Interviewer: What is the target?

Designer: A DUF2190 domain-containing protein from Stappiaceae, possibly just one domain of it.

Interviewer: The target sequence is: MMPLIKSYPVGAAGLKGKHIAKVSGGAVETATAATDTTLGLIAGFDADAGQMGDVILSGIGPVVAGGDIDFGDKLMADAQGRAVKLVPVPGSTVAIVGTALRDAAEGDIFDMHVSLSLLSTPA

The starting nanobody is: QVQLVESGGGLVQAEGSLRLSCLVSGDLFRYFTKGWYRQAPGKQREFVARINDRGRIYYADSVRGRFTISKDNSKKTLYLQMGSLQPEDTAVYYCRLRGYADYWGQGTQVTVSS

Where does it sit?

Designer: Across strands and loops bearing an acidic patch (Asp68, Asp70, Asp73), Lys85 and a nonpolar stretch around Val87. Numbering is sequential along each chain, not by an antibody scheme. All structures and outcomes here are computed, with no experiment behind them.

Interviewer: Taking that nanobody as the baseline, is the p.Thr33Tyr design better, worse or a tie?

Designer: Worse, as predicted. The binder's Thr33, in CDR1, only grazes the target's Asp70 and Lys85. Tyrosine gives no reliable pose; the ring may not fit this arrangement.

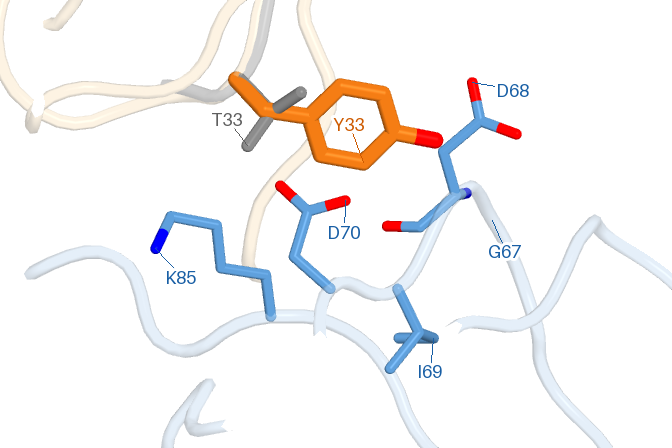
The p.Thr33Tyr variant overlaid on the baseline pose near target Asp68, Asp70 and Lys85, with the old side chain gray, the new orange and target residues blue. Throughout, dashed lines are the polar contacts of just the one model drawn; some don't hold up in repeat predictions, and the text doesn't count them.

Interviewer: Does p.Asp53Ile tighten or loosen binding?

Designer: Loosens it, in the model. Asp53 in CDR2 lies near the target's like-charged Asp73 but forms a salt bridge with Lys85. Isoleucine cannot keep that bridge, and the pose becomes uncertain.

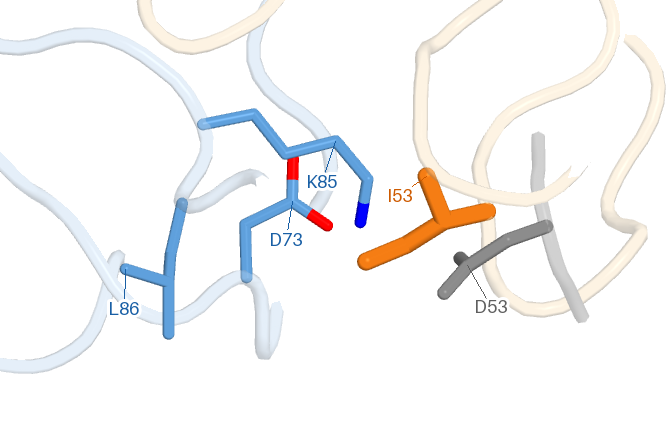
The p.Asp53Ile variant overlaid on the baseline pose near target Asp73 and Lys85.

Interviewer: How does p.Tyr31His + p.Tyr100Ala affect the favourability of binding?

Designer: It is predicted to fall. Tyr31 in CDR1 rests on the target's Pro88, and Tyr100 in CDR3 covers Met76, Val87 and Val89. No dependable pose emerges, and either substitution could be responsible.

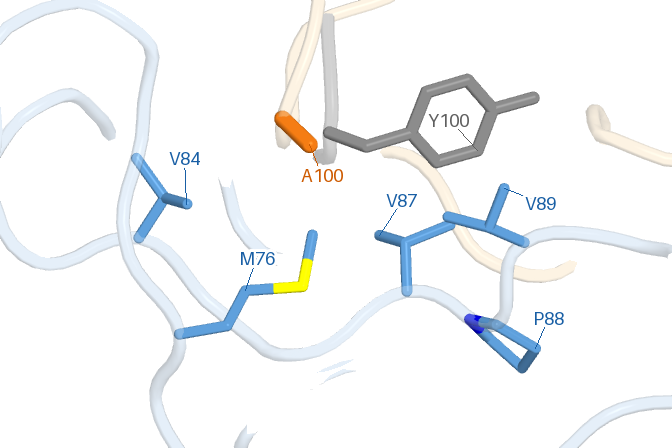
The p.Tyr100Ala substitution near target Met76, Val87 and Val89.

Interviewer: How would you tag p.Tyr100Leu?

Designer: Predicted worse, with no settled pose. Leucine is nonpolar too, so that patch may need a broad, flat ring.

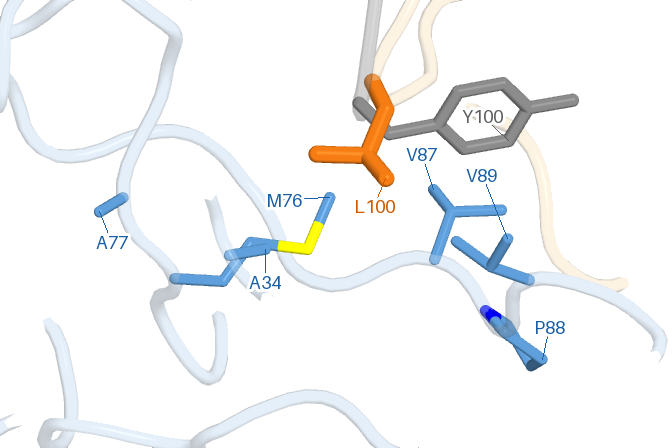
The p.Tyr100Leu substitution near target Met76, Val87 and Val89.

Interviewer: Is binding tighter or looser with p.Asn52Thr?

Designer: Much tighter, by prediction, so this becomes the baseline. Like asparagine, Thr52 in CDR2 hydrogen-bonds to the target's Asp70, but it packs against Asp68 instead of Asp70. The pose shifts: the binder's Thr33 engages Asp68 and Tyr31 reaches Val87, while contacts from Leu28 to Pro90, Tyr37 to Asp68 and Arg50 to Asp70 disappear. The benefit may lie in that overall reseating.

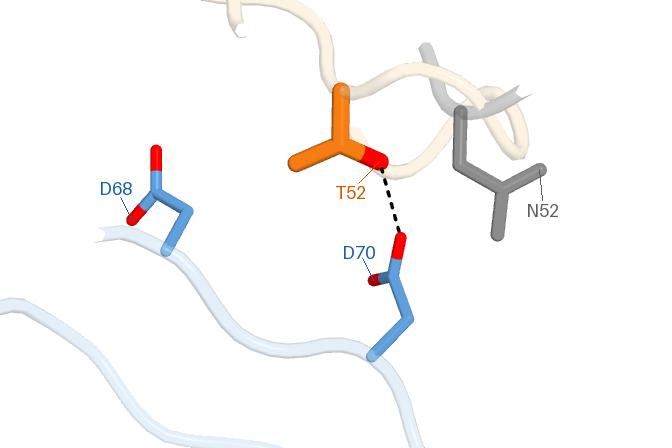
The p.Asn52Thr substitution near target Asp68 and Asp70.

Interviewer: What does p.Thr33Tyr do to favourability on this baseline?

Designer: Computed favourability is about unchanged, so Thr33 stays. Where threonine engages only the target's Asp68, tyrosine lies against Gly67, Asp68 and Val84 and hydrogen-bonds to the backbone of Asp68 and Lys85. The binder's Asp53 loses its Lys85 bridge, perhaps offsetting that.

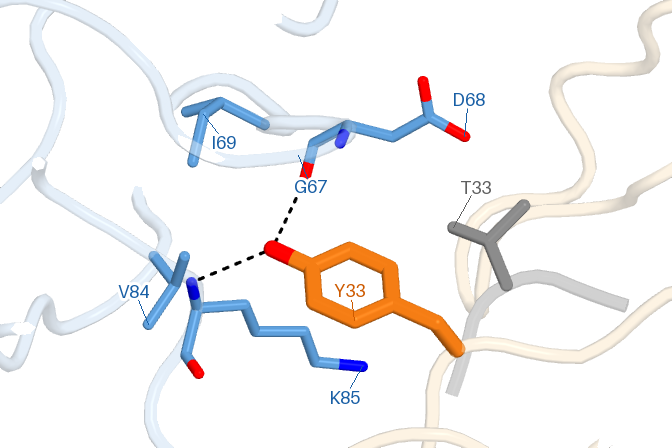
The p.Thr33Tyr substitution near target Gly67, Asp68, Val84 and Lys85.

Interviewer: Better, worse or a tie for p.Thr33Tyr + p.Arg98Trp?

Designer: Predicted better, and both carry forward. Tyr33 makes the same contacts. In CDR3, Trp98 keeps arginine's hydrogen bond to the target's Gly66 backbone and removes a positive charge near Arg82. The binder's Arg96 takes over the Glu106 salt bridge, though it also nears Arg82, and Thr52 loses its Asp70 bond. Since Tyr33 alone ties, tryptophan seems to make the difference, at least alongside it.

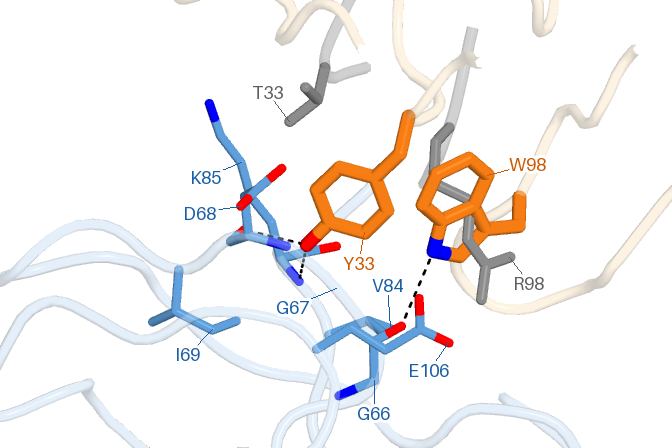
The p.Thr33Tyr + p.Arg98Trp substitutions near target Gly66, Asp68, Lys85 and Glu106.

Interviewer: Does p.Gly99Tyr tighten or loosen things?

Designer: It is expected to loosen binding sharply. Gly99 in CDR3 just brushes the target's Asp78 and Val84, and tyrosine leaves the pose unresolved. The loop may need glycine's smallness or flexibility.

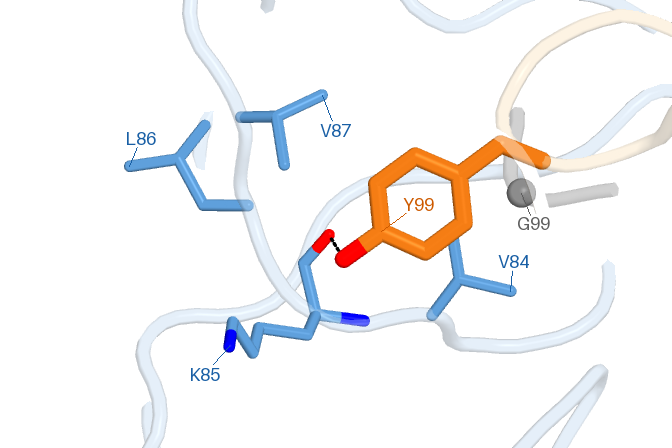
The p.Gly99Tyr substitution near target Val84, Lys85 and Val87.

Interviewer: How does favourability respond to p.Arg50Asn?

Designer: It drops steeply in the model. Arg50 in CDR2 packs against the target's Asp68 and pairs with its charge. Short, neutral asparagine keeps no lasting contact. The binder's Arg56 and Tyr58 pick up Asp68, apparently without compensating.

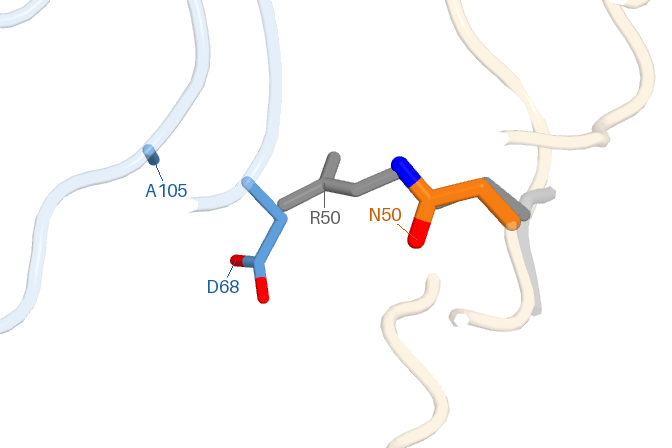
The p.Arg50Asn substitution near target Asp68 and Ala105.

Interviewer: Which tag does p.Arg96His get?

Designer: Far worse, as computed, with no trustworthy pose. Arg96 in CDR3 bridges to the target's Glu106, which a shorter, mostly neutral histidine probably cannot do. That pairing seems to outweigh repulsion from Arg82.

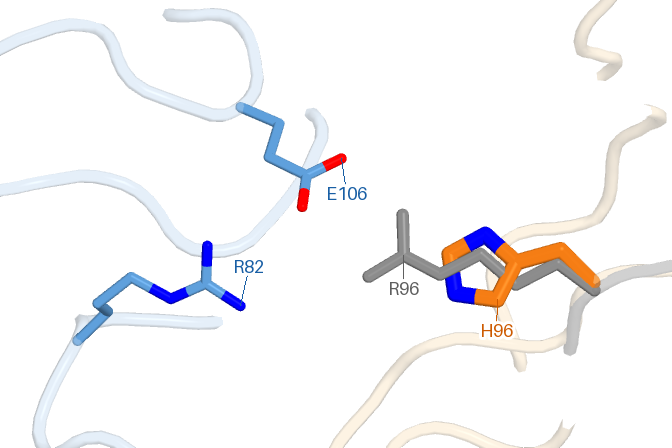
The p.Arg96His variant overlaid on the baseline pose near target Arg82 and Glu106.

Interviewer: Tighter or looser with p.Tyr33Lys + p.Arg50Ser?

Designer: Far looser, the prediction says. The ring and the arginine that both grip the target's Asp68 are gone, and no clear pose remains. Lysine's charge does not rescue it, though the two effects cannot be separated.

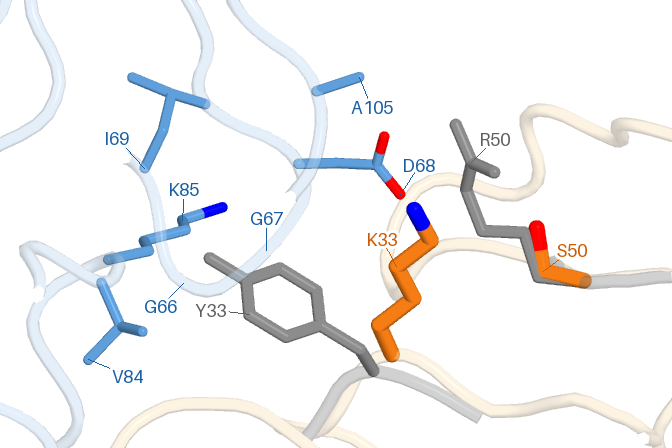
The p.Tyr33Lys + p.Arg50Ser variant overlaid on the baseline pose near target Gly67, Asp68 and Val84.

Interviewer: What happens to favourability with p.Trp98Tyr?

Designer: A large predicted fall. Tyrosine packs against the target's Glu106 and hydrogen-bonds to it, but gives up the Gly66 backbone bond. Arginine and tryptophan both make that bond, suggesting it matters more.

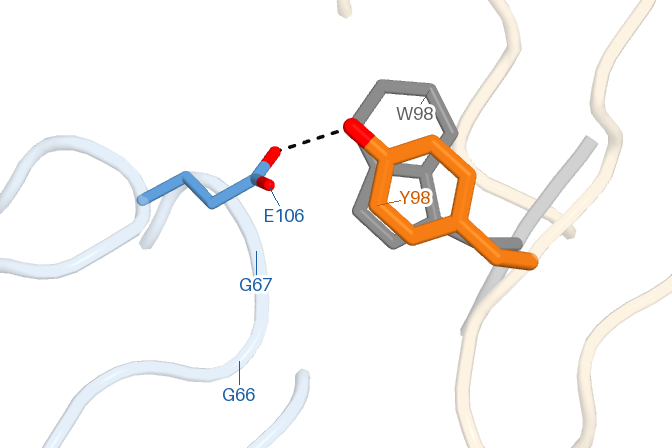
The p.Trp98Tyr substitution near target Gly66 and Glu106.

Interviewer: Is p.Phe32Tyr better, worse or tied?

Designer: Predicted far worse. Phe32 in CDR1 leans on the target's Val87. Adding just a hydroxyl leaves the pose in doubt, and that contact does not explain why.

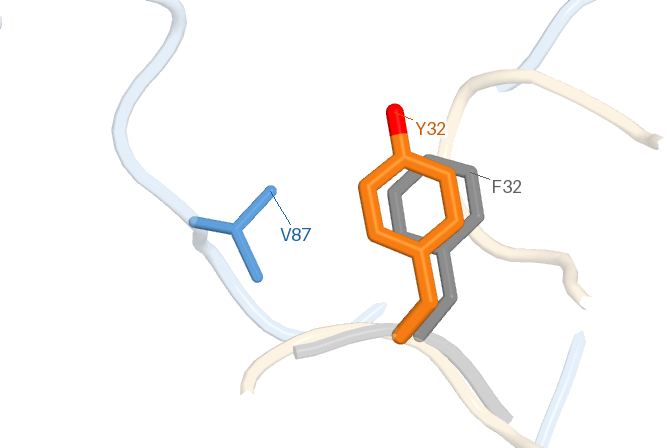
The p.Phe32Tyr substitution near target Val87.

Interviewer: On the present baseline, does p.Asp53Ile tighten or loosen binding?

Designer: Tightens it, in the model, making a new baseline. The salt bridge to the target's Lys85 gives way to packing on Lys85 and Val87. The binder's Tyr31 regains Pro88, while Phe32 leaves Val87. This substitution hurts the starting design, so the intervening changes presumably position isoleucine to use that nonpolar surface.

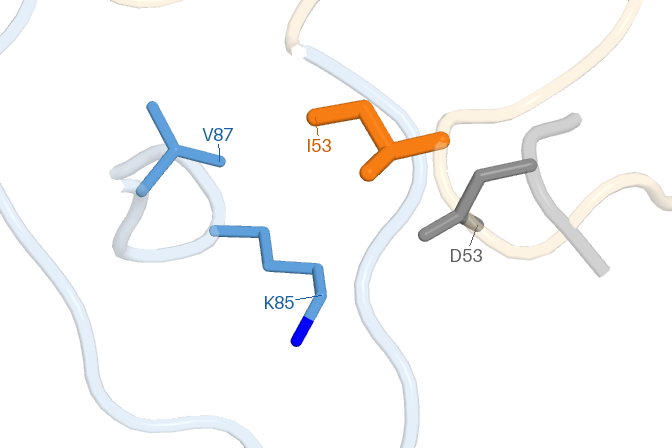
The p.Asp53Ile substitution near target Lys85 and Val87.

Interviewer: How is favourability affected by p.Tyr33Trp?

Designer: Predicted favourability plunges, and no convincing pose appears. Tryptophan is bulkier and lacks tyrosine's hydroxyl, so it probably cannot reproduce the fit against the target's Asp68 and Lys85 backbone.

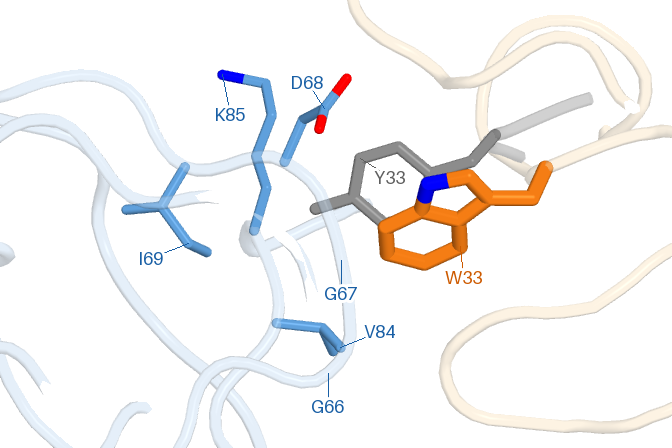
The p.Tyr33Trp substitution near target Asp68, Val84 and Lys85.

Interviewer: Your tag for p.Tyr31Arg?

Designer: Roughly a predicted tie, so Tyr31 stays. Arginine keeps contact with the target's Val87 and trades Pro88 for Pro90. Its long chain plausibly stands in for the ring.

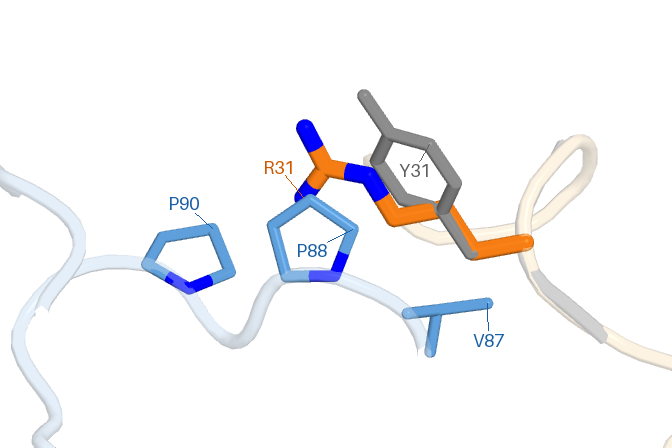
The p.Tyr31Arg substitution near target Val87, Pro88 and Pro90.

Interviewer: Is binding tightened or loosened by p.Thr52Ser + p.Trp98Gly?

Designer: Greatly loosened, by prediction, with no definite pose. Trimming Thr52, which touches the target's Asp68, comes with removing the side chain that bonds to Gly66, so neither can be singled out.

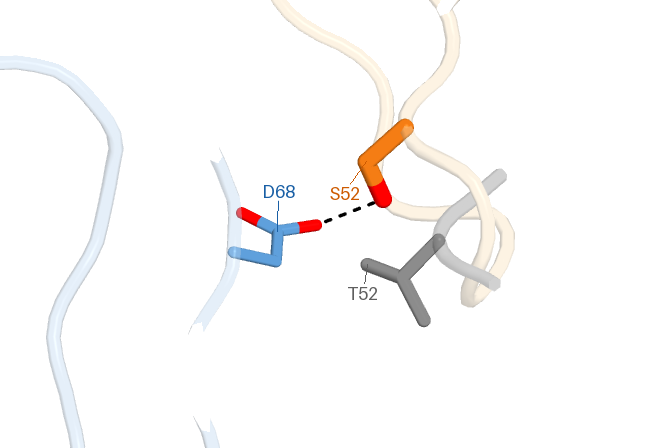
The p.Thr52Ser substitution near target Asp68.

Interviewer: Which way does p.Arg54Tyr move favourability?

Designer: Far down, in the model. Arg54 in CDR2 forms salt bridges with the target's Asp70 and Asp73, despite nearby Lys85. Tyrosine still packs on Asp70 and Lys85 and hydrogen-bonds to the lysine, but the bridges vanish and the binder's Ile53 slips off Val87. Charge seems important here.

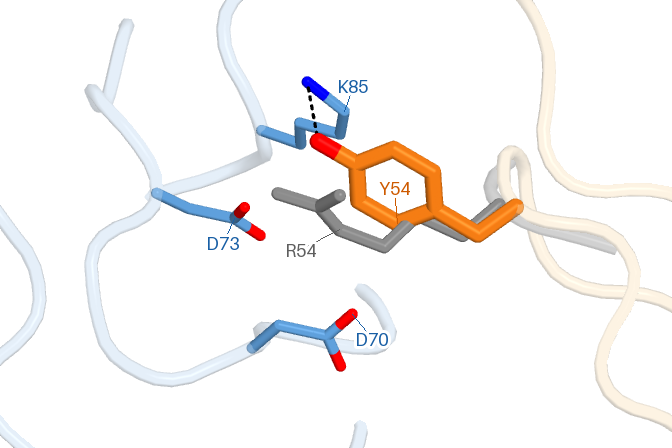
The p.Arg54Tyr substitution near target Asp70, Asp73 and Lys85.

Interviewer: Which design comes out best overall?

Designer: The one carrying p.Thr33Tyr + p.Asn52Thr + p.Asp53Ile + p.Arg98Trp, predicted to be far better than the start, with a confidently modelled interface.

Its sequence is: QVQLVESGGGLVQAEGSLRLSCLVSGDLFRYFYKGWYRQAPGKQREFVARITIRGRIYYADSVRGRFTISKDNSKKTLYLQMGSLQPEDTAVYYCRLWGYADYWGQGTQVTVSS

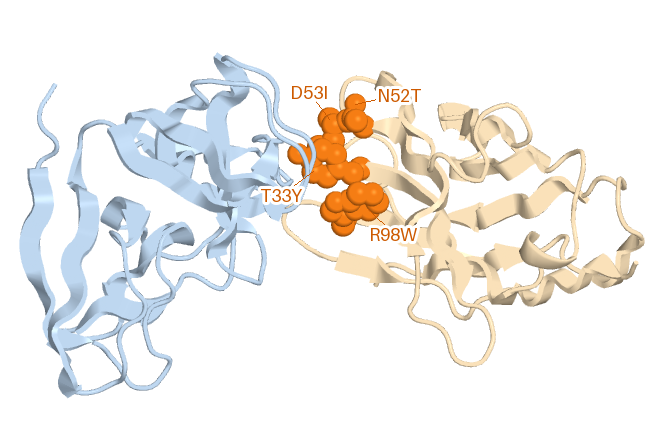
The final complex, with the target pale blue, the binder pale orange and side chains differing from the start as orange spheres.

Interviewer: What does this target want from a binder?

Designer: The predictions favor arginines facing its acids: binder Arg50 at Asp68, Arg54 at Asp70 and Asp73, and Arg96 at Glu106, with Arg56 also meeting Asp70. They favor Thr52 against Asp68, and Tyr33 and Trp98 bonding to the target's backbone. Its nonpolar surface around Val87 suits Tyr100 and, once the other substitutions are in place, Ile53, while binder position 31 accepts tyrosine or arginine.

They argue against neutralizing Arg50, Arg54 or Arg96, shrinking Tyr100, putting a ring at Gly99, or assuming aromatics are interchangeable at binder positions 32, 33 and 98. A substitution that is disfavored in one pose can still deserve another look after the interface shifts.